The target is a bacterial thioesterase domain-containing protein: MNEYIHKVKYYECDRMGITHHSNYIRIMEEARVDMLDRLGYGFEKMEAEGVVSPVMEVKCQYRKPTTFQDEIRVEIHLKAVSVFKFTYGYIGRKGDDIVFTGESTHCLTENGRPLKLRERYPKLFVTD

The starting binder is a nanobody: EVQLVESGGGLVQAGGSLRLSCVASGIGANLDFMAWYRQPPGNERDWVATIILDDLFYADSVKGRFTVSRDNAKNTLYLQMNSLEPEDTATYYCWDMRTEIWGQGTLVTVSS

Co-folded model of the target and the binder:
């Protein structure tokens, strides 16, 4: 299951008590890290192998505001794959309401050498 | 459509130098995520170097001899090749990681 739960923290809110828009990008990162950890592809293991996944682009649409103590349930899925480039999609919900959607596009490198995602991290392609 | 055109290849003596250029053009072209590859005669393409934003990476076989740079005003990526060896003989390609577009290649021949 590619779902991450984020509880909005007091410091994430702006003066009006609404989650600052920049924190949704961090929430997407948290969901991504959580998914990779669950697959055995955590950052510690990646770093030991010299593997990094640079972020090439992030998109976020803000659909409804959230505030302190709201629980945002974030679904993450692999949306598109080419040979060396891949895009994750994100849907964040509070209850039944979509509060944000997003995408992040990445490549994968080992000490700067571009890698193919399907060959190196096949478990990303075997999900329910 | 992004297009990549390499130039600067040629015949050079061992120990010599060449600078390759890769000019990127078309809507959306930029040099933020680029790589150099080479294909020796009769062999597969080998990774040479990568530039990701401001970070540079080199294959072990070229470290200390090859340098990547770019001129964003000219939308041009460079590969400075020094202390060339016959083993560096190959067709050199630039590659845009964002679009996965390859250039047509430029031939470098290093004679002994």
């Amino acid at each position: 299951m590619n779902e991450y739960i984020h509880k909005v923290k007091y410091y994430e809110c702006d003066r009006m008590g609404i989650t600052h828009h920049s924190n949704y990008i961090r929430i997407m990162e948290e969901a991504r890290v959580d998914m990779l950890d669950r697959l055995g592809y955590g950052f510690e293991k990646m770093e030991a192998e010299g593997v990094v996944s640079p972020v090439m682009e992030v998109k976020c649409q803000y659909r409804k505001p959230t505030t302190f103590q709201d629980e945002i349930r974030v679904e993450i899925h692999l949306k598109a794959v080419s040979v060396f480039k891949f895009t994750y999609g994100y849907i964040g919900r509070k209850g039944d309401d979509i509060v944000f959607t997003g995408e992040s596009t990445h490549c994968l490198t080992e000490n700067g050498r571009p890698l193919k995602l399907r060959e190196r991290y096949p478990k990303l392609f075997v999900t329910d | 459509e992004v297009q990549l055109v390499e130039s600067g290849g040629g015949l050079v003596q061992a120990g010599g130098s060449l600078r390759l250029s890769c000019v990127a053009s078309g809507i959306g072209a930029n040099l933020d995520f680029m790589a150099w590859y080479r294909q020796p005669p009769g062999n597969e393409r080998d990774w040479v170097a990568t530039i990701i934003l401001d970070d540079l990476f080199y294959a072990d076989s070229v470290k200390g001899r090859f340098t990547v740079s770019r001129d964003n005003a000219k939308n041009t990526l460079y590969l400075q090749m020094n202390s060339l060896e016959p083993e560096d003989t190959a067709t050199y390609y630039c590659w845009d990681m964002r679009t996965e577009i390859w250039g047509q290649g430029t031939l470098v021949t290093v004679s002994s």

The site consists of target Met56, on a strand, and loop residues including Pro54, Ser82 to Lys85, Cys107 and Asn111 to Pro114. The nanobody meets it with its three binding loops (CDR1 to CDR3) and framework Trp47. Numbering is sequential along each chain.

Each step edits the template, the best design so far. Nothing was measured: all structures and outcomes are computed predictions.

## Step 1: L56P, M97E

Problem: Binder Leu56 has no stable target contact, while Met97 in CDR3 rests against target Cys107 and Pro114. What do L56P and M97E do?

Solution: Predicted binding is far weaker, with no reliable placement on the target. A buried charge or a proline-distorted CDR2 could be responsible.

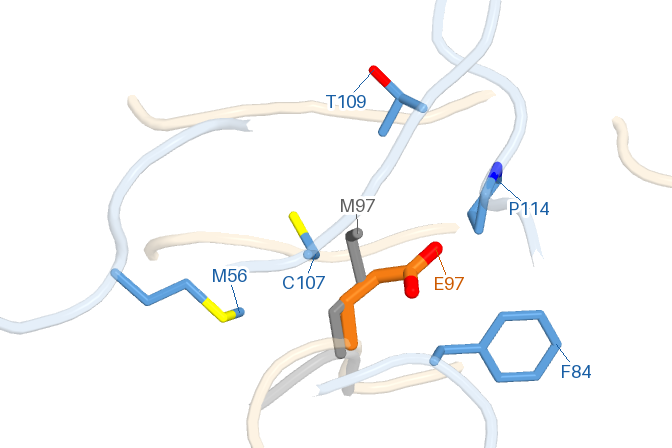
M97E overlaid on the template's pose, with the old side chain gray, the new one orange, and target Met56, Cys107, Pro114 and neighbours blue. Here and below, any dashes link polar atoms that lie close in one sampled model; the description keeps to bonds found in a majority of the models.

## Step 2: D55A, T99G

Problem: Neither Asp55 in CDR2 nor Thr99 in CDR3 steadily touches the target. Do D55A and T99G matter?

Solution: The pair comes out ahead in the prediction and enters the template. Gly99 grazes target Lys85, binder Asp46 gains a salt bridge to target Arg113, and binder Glu100 stops packing against target Phe84. The benefit may be indirect, and neither edit can be singled out.

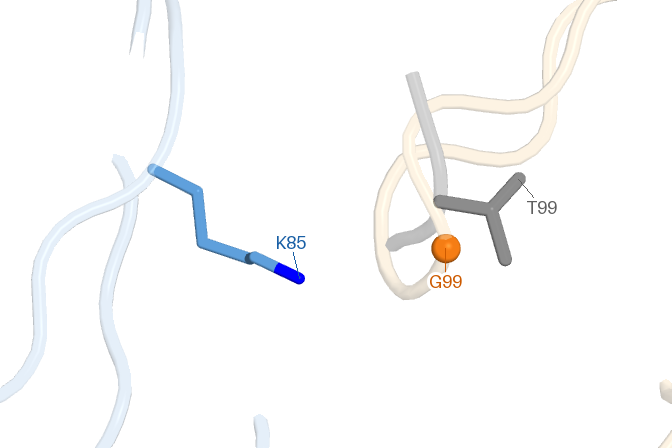
T99G beside target Lys85.

## Step 3: F33L, E100D

Problem: Phe33 in CDR1 lies against target Met56. Glu100 in CDR3 hydrogen-bonds to target Ser82 and the Phe84 backbone, and leans on Lys85. How do the smaller F33L and E100D fare?

Solution: Predicted affinity falls sharply. Leu33 still meets target Met56, but Asp100 only brushes target Ser82 and Lys85. Aspartate seems too short for those hydrogen bonds, though F33L could also explain the loss.

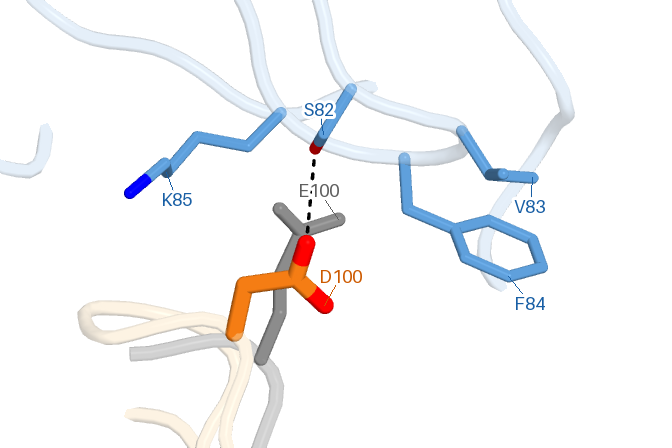
E100D beside target Ser82 to Lys85.

## Step 4: F33R, T50R, W95F, E100K

Problem: Thr50 in CDR2 hydrogen-bonds to the backbone of target Gly112, and Trp95 in CDR3 touches target Phe84 and Pro114. What if T50R and W95F accompany F33R and E100K?

Solution: The modelled interface deteriorates badly, leaving no trustworthy pose. Long, positive side chains probably fit poorly in place of the original packing and hydrogen bonds.

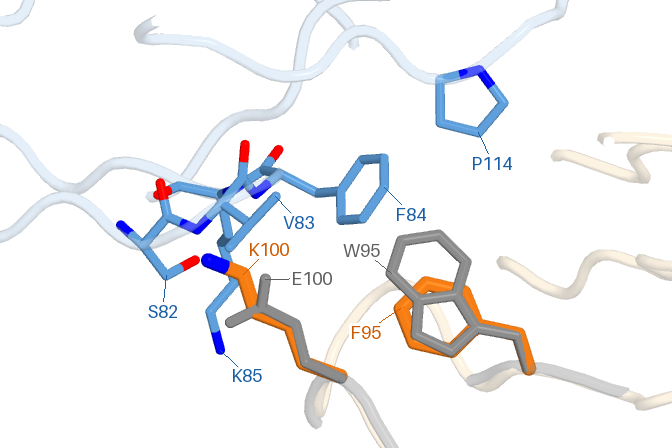
E100K and W95F overlaid on the template's pose, near target Ser82 to Lys85 and Pro114.

## Step 5: T50R, R98D, G99S, E100T

Problem: Arg98 in CDR3 lies along target Met56, its backbone bonding to target Lys85. What follows from R98D and neighbouring G99S, with T50R and E100T replacing hydrogen-bonding side chains?

Solution: This variant lands far behind in the prediction, and its position is uncertain. Shortening binder residues 98 and 100 may remove contacts, while Arg50 may crowd target Gly112.

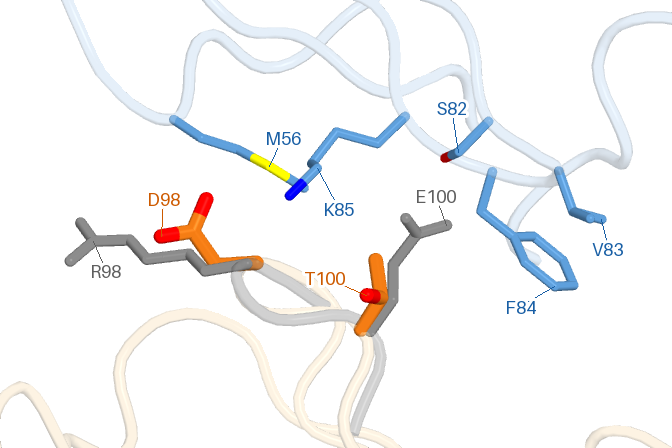
R98D and E100T overlaid on the template's pose, near target Met56 and Ser82 to Lys85.

## Step 6: F33N, T50V, W95I, G99R

Problem: Binder Phe33, Thr50, Trp95 and Gly99 face target Met56, Gly112, Phe84 and Lys85, respectively. What comes of F33N, T50V, W95I and G99R?

Solution: They are expected to hurt greatly, and no convincing complex emerges. Valine lacks threonine's hydroxyl and asparagine offers little nonpolar surface, both plausible contributors.

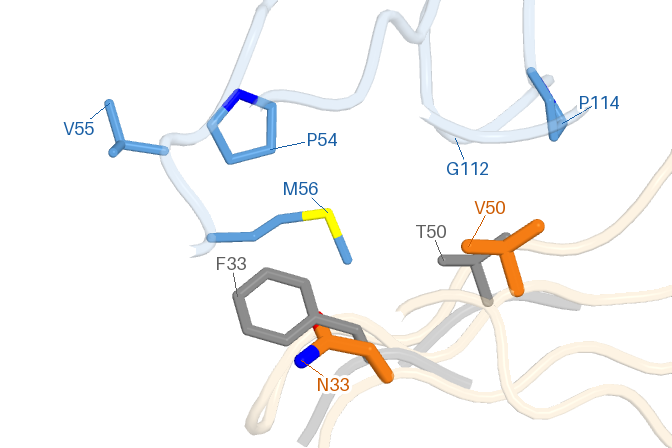
T50V and F33N near target Pro54, Met56 and Gly112.

## Step 7: M97Q

Problem: Binder Met97 now nestles among target Met56, Cys107 and Pro114. What does the similarly sized M97Q do?

Solution: Predicted binding is weaker. Gln97 keeps target Met56 and Cys107 but loses Pro114, and the binder's Asp46 salt bridge disappears. A polar amide probably suits this greasy patch less well.

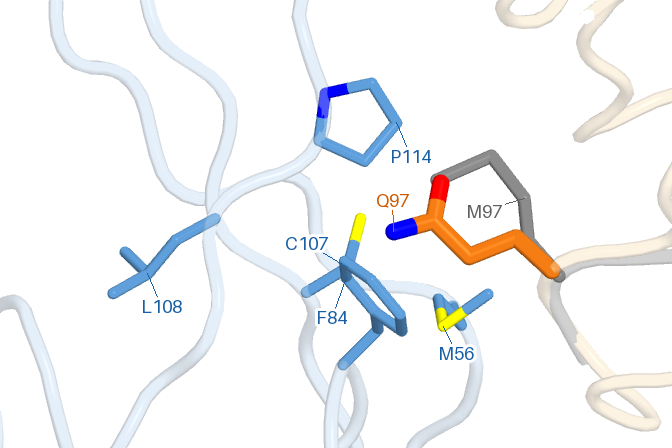
M97Q among target Met56, Cys107 and Pro114.

## Step 8: F33W, I52Y, R98S, E100L

Problem: Ile52 in CDR2 touches target Pro54. I52Y and F33W add bulk near target Pro54 and Met56, R98S trims another Met56 partner, and E100L removes a hydrogen-bonding carboxylate. What is the net effect?

Solution: Predicted affinity falls steeply, with no dependable pose. Crowding and lost hydrogen bonds are both possible, but cannot be separated.

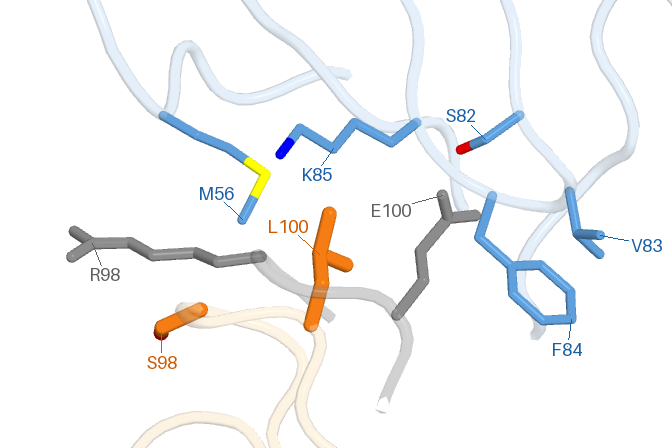
E100L and R98S near target Met56 and Ser82 to Lys85.

## Step 9: F33L

Problem: What happens when F33L alone replaces the binder's ring against target Met56?

Solution: The design comes out far behind in the prediction. Leu33 still touches target Met56 and binder Thr50 settles against target Gly112, but binder Met97 loses target Pro114 and the Asp46 salt bridge goes. The broad, flat ring may support packing in a way leucine cannot.

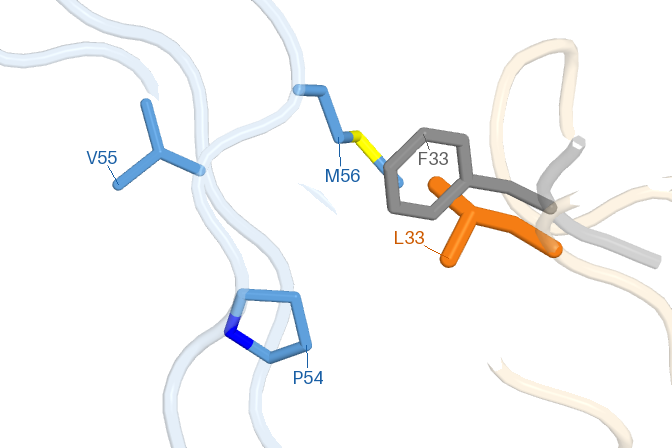
F33L beside target Pro54, Val55 and Met56.

## Step 10: M97L, G99T

Problem: Binder Met97 contacts target Met56, Cys107 and Pro114, while Gly99 skims target Lys85. How do M97L and G99T compare?

Solution: Predicted binding is about the same, so the template stays. Leu97 trades target Pro114 for Phe84, and Thr99 makes no lasting contact. Position 97 appears to tolerate another hydrophobic side chain.

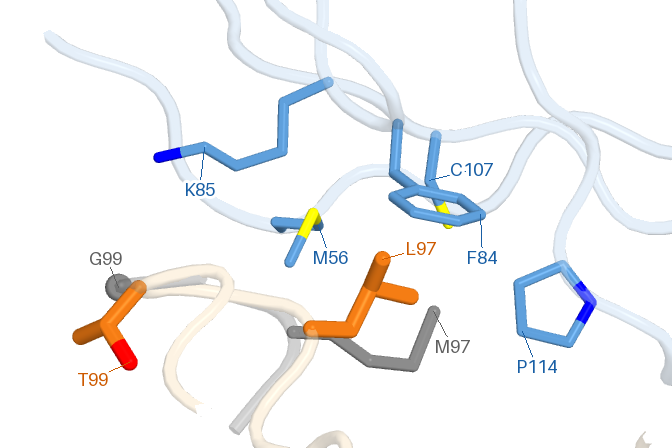
M97L and G99T near target Met56, Phe84, Lys85 and Cys107.

## Step 11: I52E

Problem: Binder Ile52 sits against target Pro54. What does I52E bring?

Solution: The modelled interface deteriorates severely, and the nanobody cannot be placed with confidence. Glutamate probably pays to shed water beside a proline ring that offers its charge no partner.

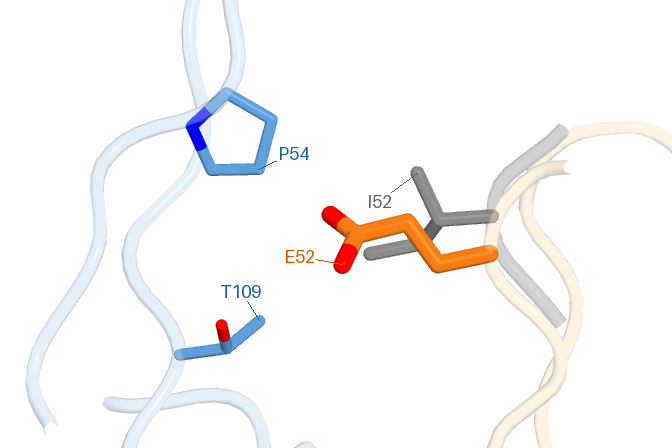
I52E near target Pro54 and Thr109.

## Step 12: E100Y

Problem: Binder Glu100 bonds to target Ser82 and the Phe84 backbone. How does an aromatic ring, E100Y, perform there?

Solution: Predicted binding is much weaker. Tyr100 lies against target Val83 and Phe84, but the hydrogen bonds are gone. This loop seems to need a polar partner more than extra packing.

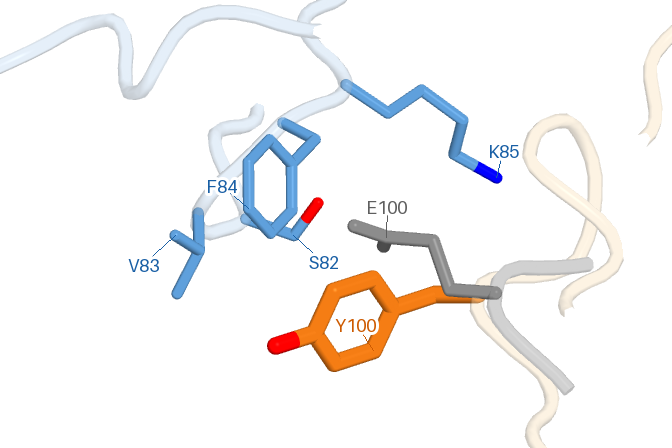
E100Y beside target Ser82 to Lys85.

## Step 13: F33I, T50V, I52L, W95Y

Problem: F33I, T50V, I52L and W95Y are fairly conservative edits to the binder's partners of target Met56, Gly112, Pro54 and Phe84. What is their combined effect?

Solution: Together they are expected to hurt badly, and no pose is credible. Losing the binder's Phe33 ring and Thr50 hydroxyl may contribute.

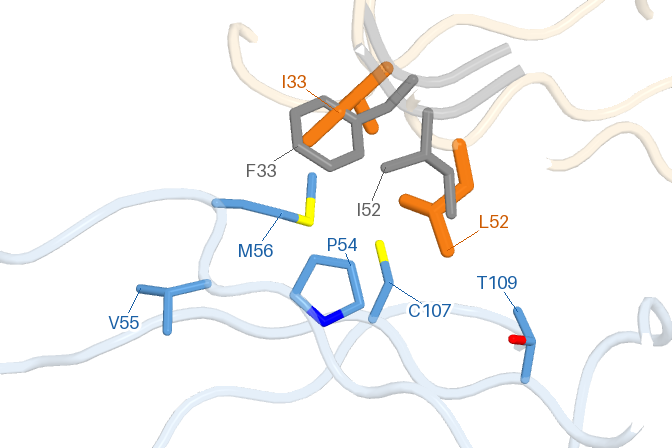
I52L and F33I near target Pro54, Met56 and Cys107.

## Step 14: W95L

Problem: Binder Trp95 spans target Phe84 and Pro114. What does the smaller W95L do?

Solution: Predicted affinity rises, and W95L joins the template. Leu95 touches only target Phe84, while binder Glu100 gains a hydrogen bond to the target's Val83 backbone and packs against Val83 and Phe84. Less bulk may let CDR3 settle closer to that loop. The binder's Asp46 salt bridge is lost, so it appears dispensable.

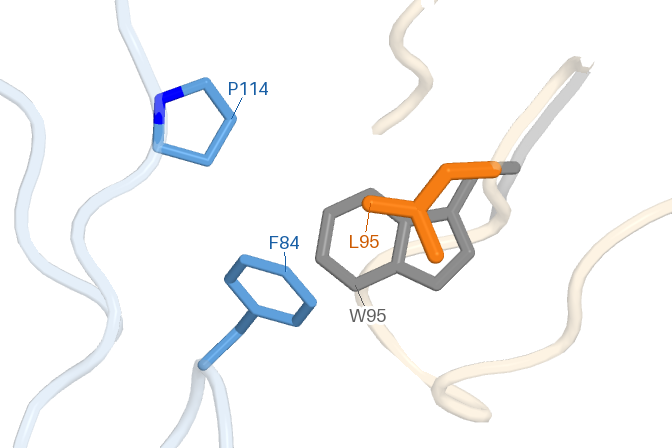
W95L beside target Phe84 and Pro114.

## Step 15: F57S, L95W, M97I, R98L

Problem: Phe57 in CDR2 touches target Gly112, binder Leu95 meets target Phe84, and binder Met97 and Arg98 share target Met56. What follows from F57S, L95W, M97I and R98L?

Solution: The prediction puts this variant far behind. Trp95 regains target Pro114 as Ile97 loses it, Leu98 lacks arginine's bond to the target's Met56 backbone, and binder Glu100 loses packing. Undoing step 14 probably accounts for part of the decline.

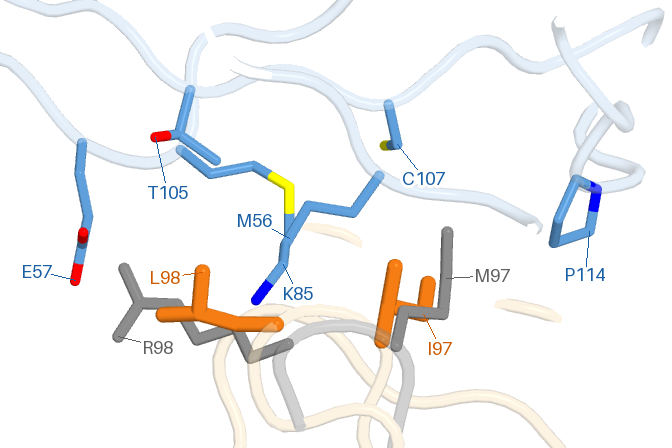
M97I and R98L near target Met56, Lys85, Cys107 and Pro114.

## Step 16: N30S, D54G, F57S, G99S

Problem: Binder Asn30, Asp54 and Gly99 have no persistent contacts, while Phe57 meets target Gly112. What about N30S, D54G, F57S and G99S?

Solution: The modelled interface improves, and all four edits are kept. Ser57 still touches target Gly112, and the other new residues make no stable contact. Binder Phe33 now also reaches target Pro54 and Cys107, which may help, but the contacts do not reveal which edit is responsible.

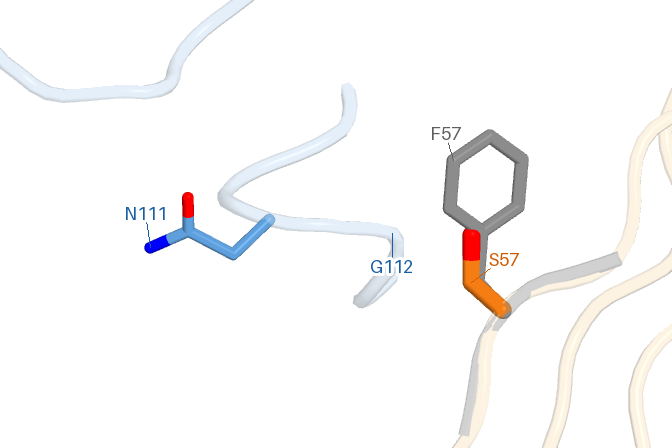
F57S beside target Asn111 and Gly112.

## What the predictions favor

The best design carries N30S, D54G, D55A, F57S, W95L and T99S. Its interface is confidently modelled, and its predicted binding is far stronger than the starting nanobody's.

Final sequence: EVQLVESGGGLVQAGGSLRLSCVASGIGASLDFMAWYRQPPGNERDWVATIILGALSYADSVKGRFTVSRDNAKNTLYLQMNSLEPEDTATYYCLDMRSEIWGQGTLVTVSS

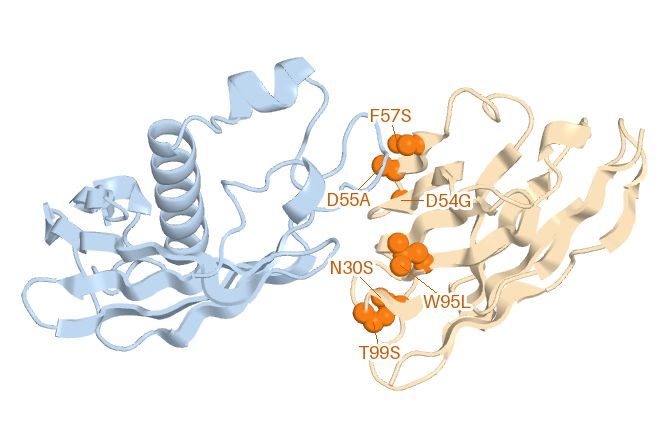
The final complex, with the target pale blue, the binder pale orange and side chains that differ from the start as orange spheres.

The predictions favor a nonpolar centre on the binder: aromatic Phe33 over target Pro54, Met56 and Cys107, hydrophobic Ile52 against target Pro54, and methionine, or perhaps leucine, at 97 beside target Cys107. At binder position 95, facing target Phe84, they prefer leucine to tryptophan.

Around that centre, they favor hydrogen bonds to the target's backbone, most clearly from binder Glu100 to target Val83 through Lys85, alongside its bond to Ser82. Binder Thr50 and Arg98 bond to target Gly112 and Met56, although neither was edited alone. Framework Trp47 and Trp102 add packing but were never varied, and serine suffices at binder position 57 in the final combination.

The predictions argue against charge at binder position 52, polar side chains at 97, loss of the ring at 33, and trading Glu100's hydrogen bonds for bulk.